Designing a minibinder against holo-[acyl-carrier-protein] synthase

The target was holo-[acyl-carrier-protein] synthase from Lactobacillaceae, the enzyme that attaches the phosphopantetheine arm to acyl carrier protein. The site lay mostly along its beta strands, where aliphatic side chains mix with polar and charged ones.

Target sequence: MIKGLGVDIAEIDRVRKIYGKHPKFVDKILNPDEIEVFDSLNTEKQKMTYLTGRFSSKESFTKAMGTGLGKIGFHDLSILNHPSGQPYIKTDIFDGNIQISISDTDELVITEVIIEEE

The starting design was an 83-residue minibinder: GEWIEQKPPGFESLRVKRDGDKLYREAVFKSDNPAAIKAYKDPIIALSKAMKGVKEAKIIIKSPKKTQTIYIKDGKVVEVKKQ

Backbone model:
Amino acid sequence: MIKGLGVDIAEIDRVRKIYGKHPKFVDKILNPDEIEVFDSLNTEKQKMTYLTGRFSSKESFTKAMGTGLGKIGFHDLSILNHPSGQPYIKTDIFDGNIQISISDTDELVITEVIIEEE
Amino acid sequence: GEWIEQKPPGFESLRVKRDGDKLYREAVFKSDNPAAIKAYKDPIIALSKAMKGVKEAKIIIKSPKKTQTIYIKDGKVVEVKKQ
């Protein structure tokens, strides 16, 4: 049974500007396991798309949970990838199934989170 | 199951429902923007194929000038209807 749906659309240029002014923004959004991936990316465009995707994914998860945005922090979850490249959410705050989609254009990242109970 | 609906910026509605192994999705965009519609469409197809236990999916994507219906069976897009 689908219990929640969250969708978020984020502009990469907006995140790029925030990062440019405040490089510590990465530390505010990403956990160490996500920072490891961010640091491994070869281009600024790849880094900004990744950062935007993780920021947006965390917003989508919060919306899907429906528990109020202030109760879920950026460090309460990590968005990682299976070897296949498929994204997943690692978190202790929800035990059911969590499905995530991350996609991007040159300008936008669109994320969607579906939470399910078995 | 019941439809769950969101109305994020750019959408009149965005909703999903699951009945056992069948998944239903509908997205109604407020405007015709090919890049935004494609950016939404492609990952939602991928997510629908990846959802555990889903054998069939029907995805309807509407905008003011166009409607697209995508049918997925056993992890493959088997039909796309455009209007």

Nothing was tested at the bench; all structures and outcomes are model predictions.

At the start, the binder's first two strands and the loop between them covered target Ile2, Leu5, Val7 and Ile9. Its first helix lay across target Ser101, Ser103, Ile110 and Glu112, while binder Arg18 and Arg25 formed salt bridges to target Glu116 and Glu112, respectively. Each trial was built on and compared with the working design, the best one up to that point.

Trial 1, P9E+V16I, ranked better and became the working design. On binder strand 2, Ile16 kept valine's contacts with target Ile2 and Leu5 and, being one carbon larger, also reached Ile114. Binder loop position 9 only grazed target Ile9 as either proline or glutamate, while nearby binder Phe11 picked up target Val7. The added hydrophobic contact may have helped, but neither change was tested alone.

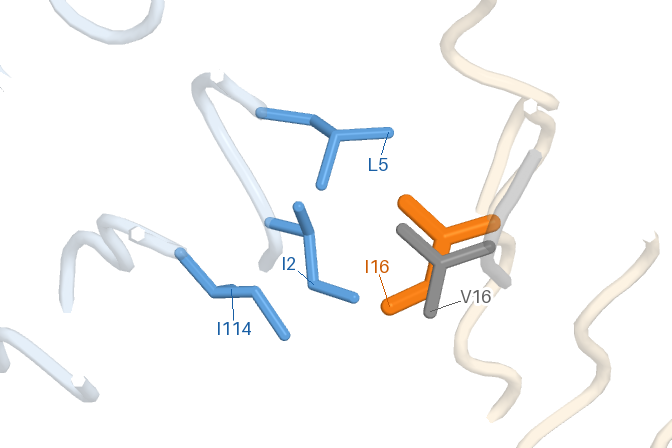
V16I, with the old side chain in gray, the new one in orange, and target Ile2, Leu5 and Ile114 in blue. These views use one predicted model apiece and draw its polar contacts as dashes; the text follows the consensus of the predictions, so the two can differ.

In trial 2, I4Y+F11Y sent computed binding sharply down. On binder strand 1, Tyr4 lay against target Gly4 instead of Ile2 and Lys3. Binder Tyr11 kept target Ile9 but lost Val7, and in the helix, binder Tyr40 lost both its contact with target Ile110 and its hydrogen bond to Glu112. Either new tyrosine could have been responsible.

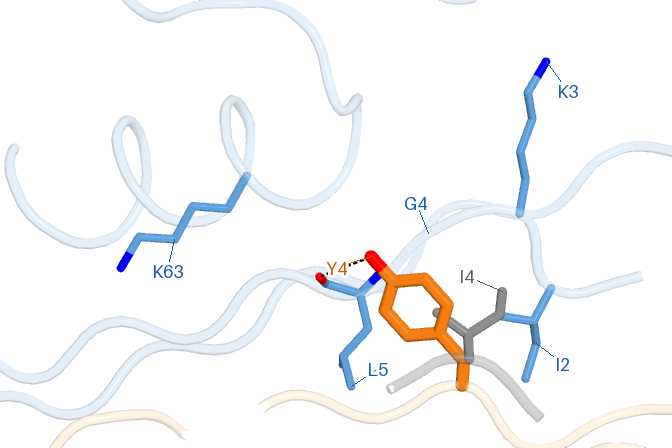
I4Y beside target Ile2, Lys3 and Gly4.

Trial 3, R18S+Y40I, ranked worse. Ser18, on binder strand 2, still touched target Ile2 but had no charge to pair with Glu116. Binder Ile40 met target Ile9 and Ile110 but lacked the hydroxyl to bond with Glu112. Losing polar links to these glutamates plausibly outweighed the new packing.

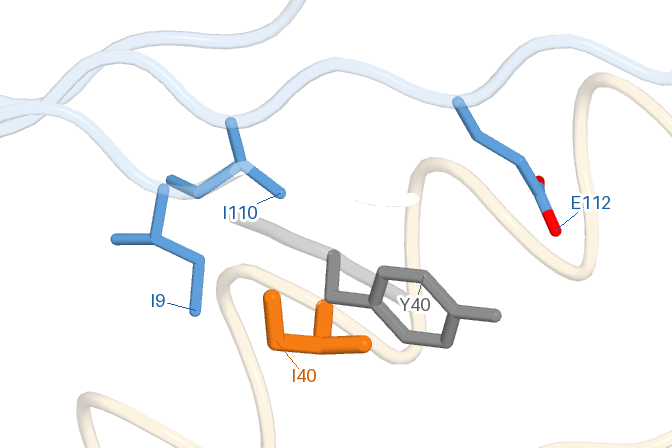
Y40I with target Ile9, Ile110 and Glu112.

With A35K in trial 4, the ranking stayed about level, and the change was not kept. This binder helix position only skimmed target Thr105 as either residue, which suggests it was peripheral.

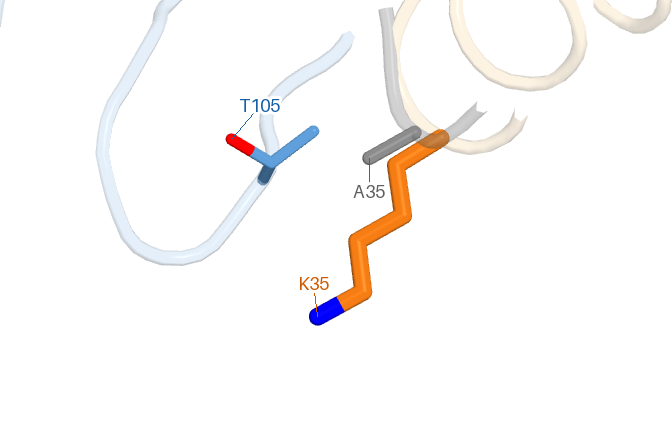
A35K next to target Thr105.

Trial 5, Q6Y, made the design far less likely to bind, by the model. On binder strand 1, Gln6 had rested against target Leu5 and hydrogen-bonded to its backbone. Tyrosine gave up both interactions and lay against target Gly6, Val7 and Lys63. Binder Phe11 also lost target Val7, and binder Tyr40 its hydrogen bond, so the bulky ring may have disturbed the wider fit.

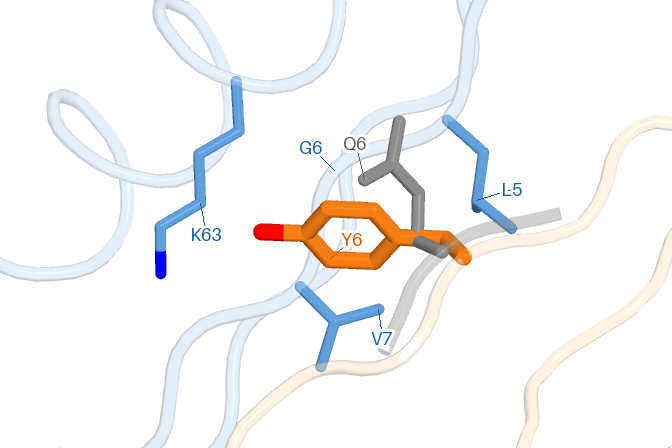
Q6Y among target Leu5, Gly6, Val7 and Lys63.

Trial 6 tried I4V+P8Y, and computed binding went down. Binder Val4 kept target Ile2 but traded Lys3 for Gly4. In the binder loop, Pro8 had touched only target Val7, whereas Tyr8 added Asp8, Ile9 and Lys63, with a hydrogen bond to the Ile9 backbone. Meanwhile binder Phe11 lost target Val7 and binder Leu47 lost target Ser101. More contact at one position did not make a better design.

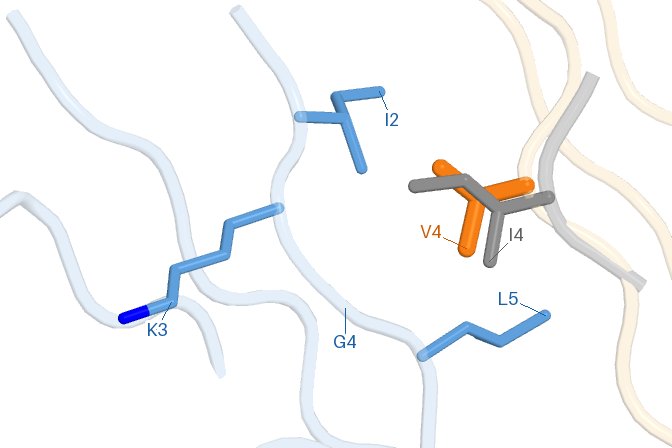
I4V against target Ile2, Lys3 and Gly4.

Trial 7, R18L+R25N, ranked far worse. The changes removed the arginines on binder strands 2 and 3 that had paired with target Glu116 and Glu112. The model could not place this variant reliably, so its contacts are unknown. Lost charge complementarity is a reasonable explanation, though the two changes cannot be separated.

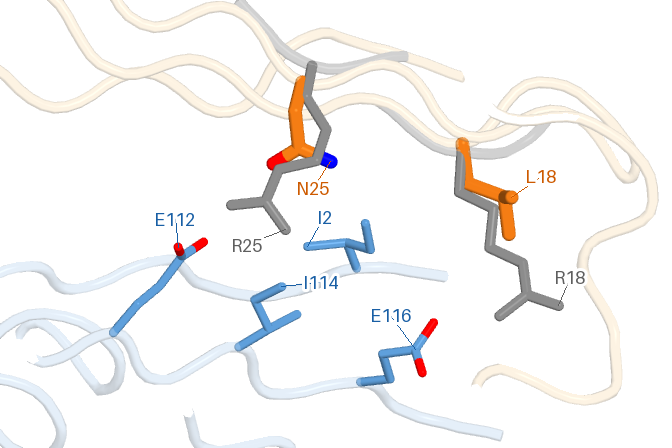
R18L+R25N overlaid on the working design's pose, near target Ile2, Glu112, Ile114 and Glu116.

Q6I+F11Y, in trial 8, lowered computed binding. Binder Ile6 touched target Leu5 and Val7 but could not make glutamine's hydrogen bond. Binder Tyr11 held no lasting contact where phenylalanine had covered target Val7 and Ile9, perhaps because a hydroxyl suited that oily patch poorly. Binder Tyr40 also lost its links to target Ile110 and Glu112.

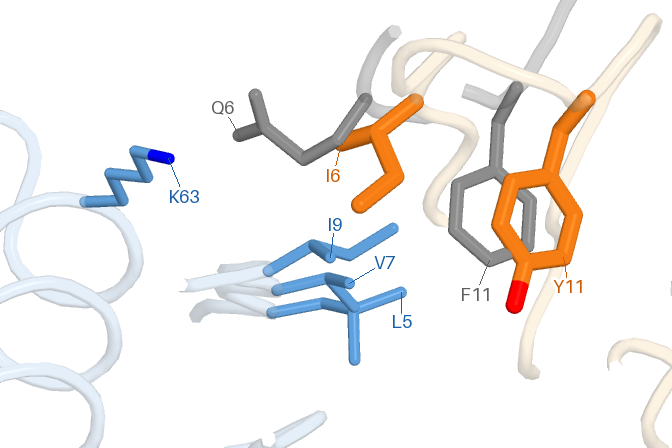
Q6I+F11Y with target Leu5, Val7 and Ile9.

Trial 9, F11W, ranked about the same, so the working design kept phenylalanine. Tryptophan covered the same target residues, Val7 and Ile9. The binder loop apparently had room for a larger, mostly nonpolar ring but gained nothing from it.

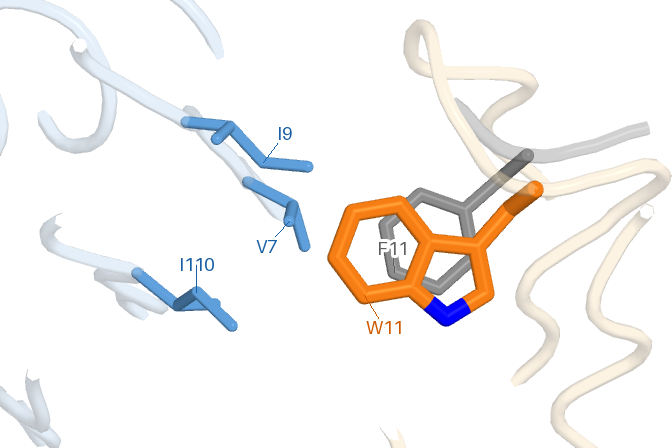
F11W near target Val7, Ile9 and Ile110.

In trial 10, I44R+L47Q left the design less likely to bind, by the model. In the binder helix, Ile44 had only brushed target Glu112, and arginine formed a salt bridge there plus a hydrogen bond to target Ser101. However, binder Leu47 had nestled against target Gln99, Ile100, Ser101 and Ile114, where glutamine made only glancing contact. The new polar bonds may not have repaid the lost packing.

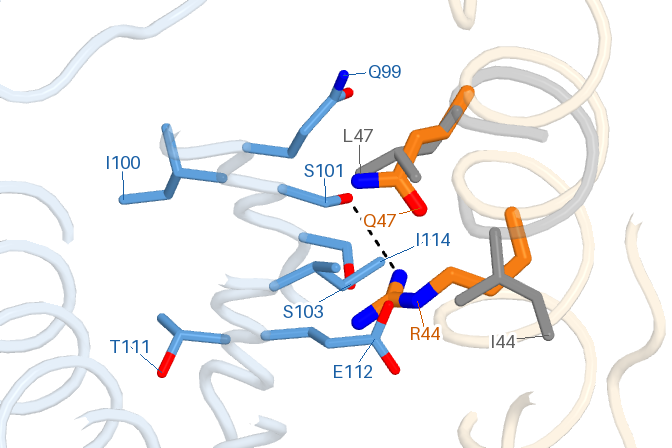
I44R+L47Q facing target Gln99, Ile100, Ser101, Glu112 and Ile114.

Trial 11, P43V, drove computed binding up by a large margin and was carried forward. In the binder helix, Pro43 had touched only target Ser103, while valine reached Ser101, Ile102, Ser103 and Glu112. Binder Tyr40 and Leu47 also settled against target Glu112. The branched side chain probably fitted the target's strands more closely, and removing proline, which has no backbone NH, may have eased the helix as well.

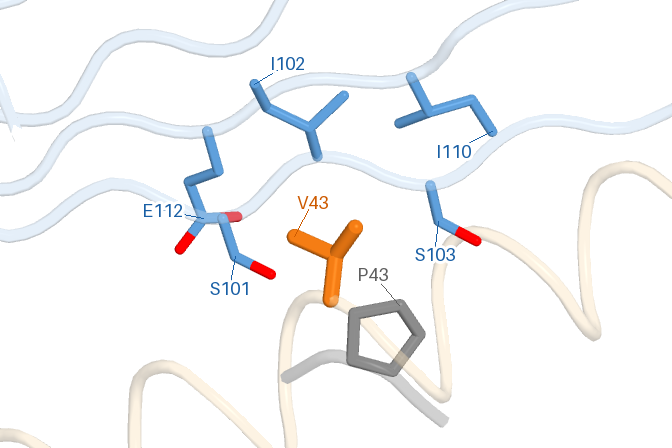
P43V with target Ser101, Ile102, Ser103 and Glu112.

Trial 12, I16V+Q83N, ranked better, and both changes entered the working design. Binder position 16 returned to valine, keeping target Ile2 and Leu5 but releasing Ile114. Position 83, at the binder's C-terminus, had no stable target contact before or after. Elsewhere, binder Val43 gained a backbone hydrogen bond to target Ser101, binder Leu47 reached target Val113, and binder Ile4 touched target Lys3. Contacts at the changed positions do not explain the gain.

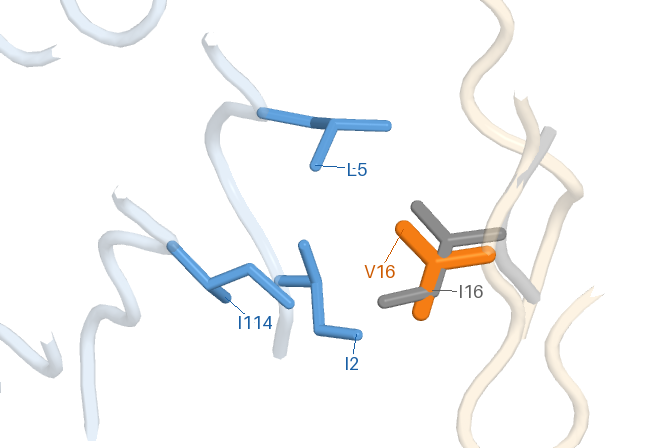
I16V beside target Ile2, Leu5 and Ile114.

I4N+Y40M left computed binding essentially unchanged in trial 13 and was not adopted. Binder Asn4 kept target Ile2 but lost Lys3. Binder Met40 still lay against target Val7 and Ile110, without tyrosine's contact and hydrogen bond to Glu112. That bond therefore seemed dispensable, at least in this combination.

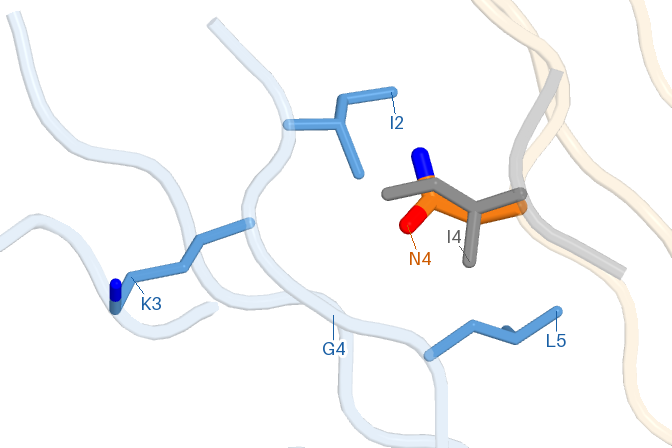
I4N near target Ile2 and Lys3.

Trial 14 made F11Y alone, and it ranked worse. Binder Phe11 had covered target Val7 and Ile9, whereas tyrosine merely grazed Val7. Since the larger tryptophan had been tolerated, the likelier problem was the cost of burying a hydroxyl against aliphatic side chains. This change may also have contributed to the losses in trials 2 and 8.

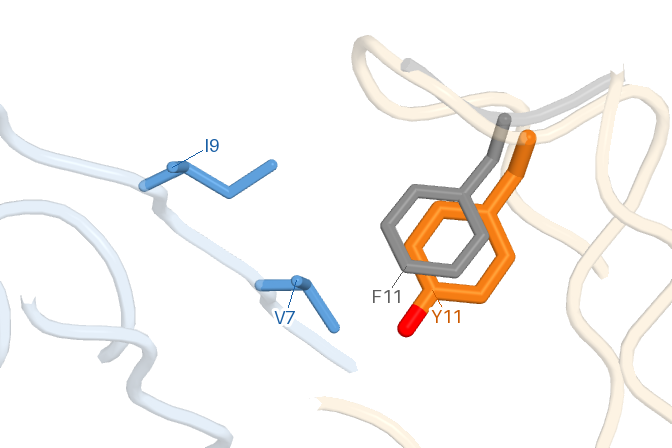
F11Y with target Val7 and Ile9.

In trial 15, Q6V made little difference to the ranking, and glutamine stayed. Binder Val6 kept the contact with target Leu5 without the hydrogen bond to its backbone. Losing that bond was thus unlikely to be the whole reason Q6Y had fared so badly.

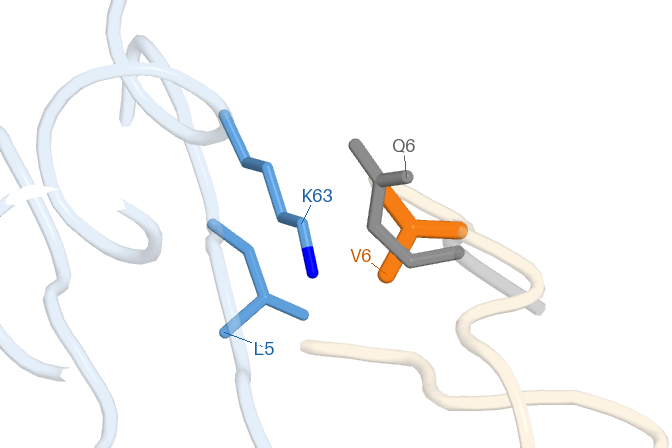
Q6V near target Leu5 and Lys63.

Trial 16, I4E+Q6F, brought computed binding down. Binder Glu4 hardly reached target Ile2 and lost Lys3, while binder Phe6 lay on target Gly4 and Leu5 with no hydrogen bond. On the neighboring strand, binder Val16 lost target Leu5 and binder Arg18 lost target Ile2. A charge beside this hydrophobic patch, a bulky ring, or both may have loosened the fit.

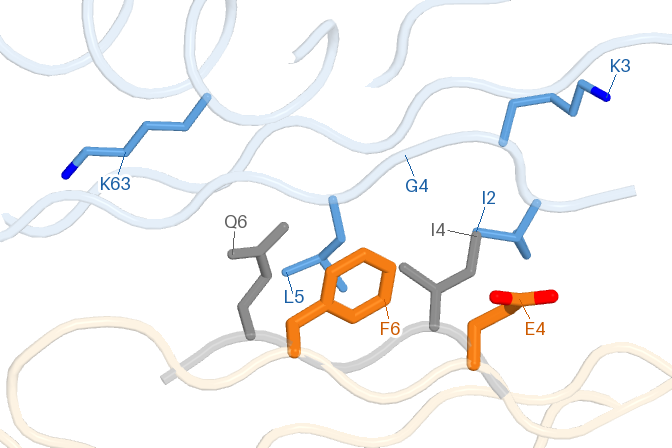
I4E+Q6F alongside target Ile2, Lys3, Gly4 and Leu5.

The best design overall came from trial 12. It carried P9E+P43V+Q83N relative to the start, ranked far better than that design, and had a confidently predicted interface.

Final sequence: GEWIEQKPEGFESLRVKRDGDKLYREAVFKSDNPAAIKAYKDVIIALSKAMKGVKEAKIIIKSPKKTQTIYIKDGKVVEVKKN

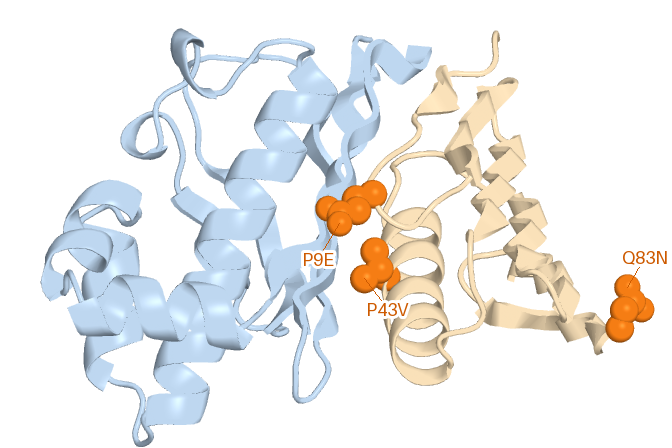
The final complex, with the target in pale blue, the binder in pale orange, and side chains that differ from the start as orange spheres.

For this target, the predictions favored a binder helix with aliphatic side chains set close against the target's strands. Val43, over target Ser101 to Ser103, was the only gain traced to a single change. Binder Leu47 and Met51 extended that surface across target Gln99 and Ile114. Binder position 40, over target Val7 and Ile110, accepted tyrosine or, in one paired trial, methionine.

On the patch formed by target Ile2, Leu5, Val7 and Ile9, the predictions favored hydrophobic cover from binder Leu14, valine or isoleucine at 16, and phenylalanine or tryptophan at 11, with glutamine or valine at 6. They also favored keeping binder Arg18 and Arg25 opposite target Glu116 and Glu112, although that evidence came from paired changes.

The clearest things to avoid in the binder, by the model, were tyrosine at 6 or 11 and proline at 43. Phenylalanine at 6, tyrosine at 8, isoleucine at 40, arginine at 44, glutamine at 47, and tyrosine, valine or glutamate at 4 appeared only in pairs that ranked worse, so their individual effects remained uncertain.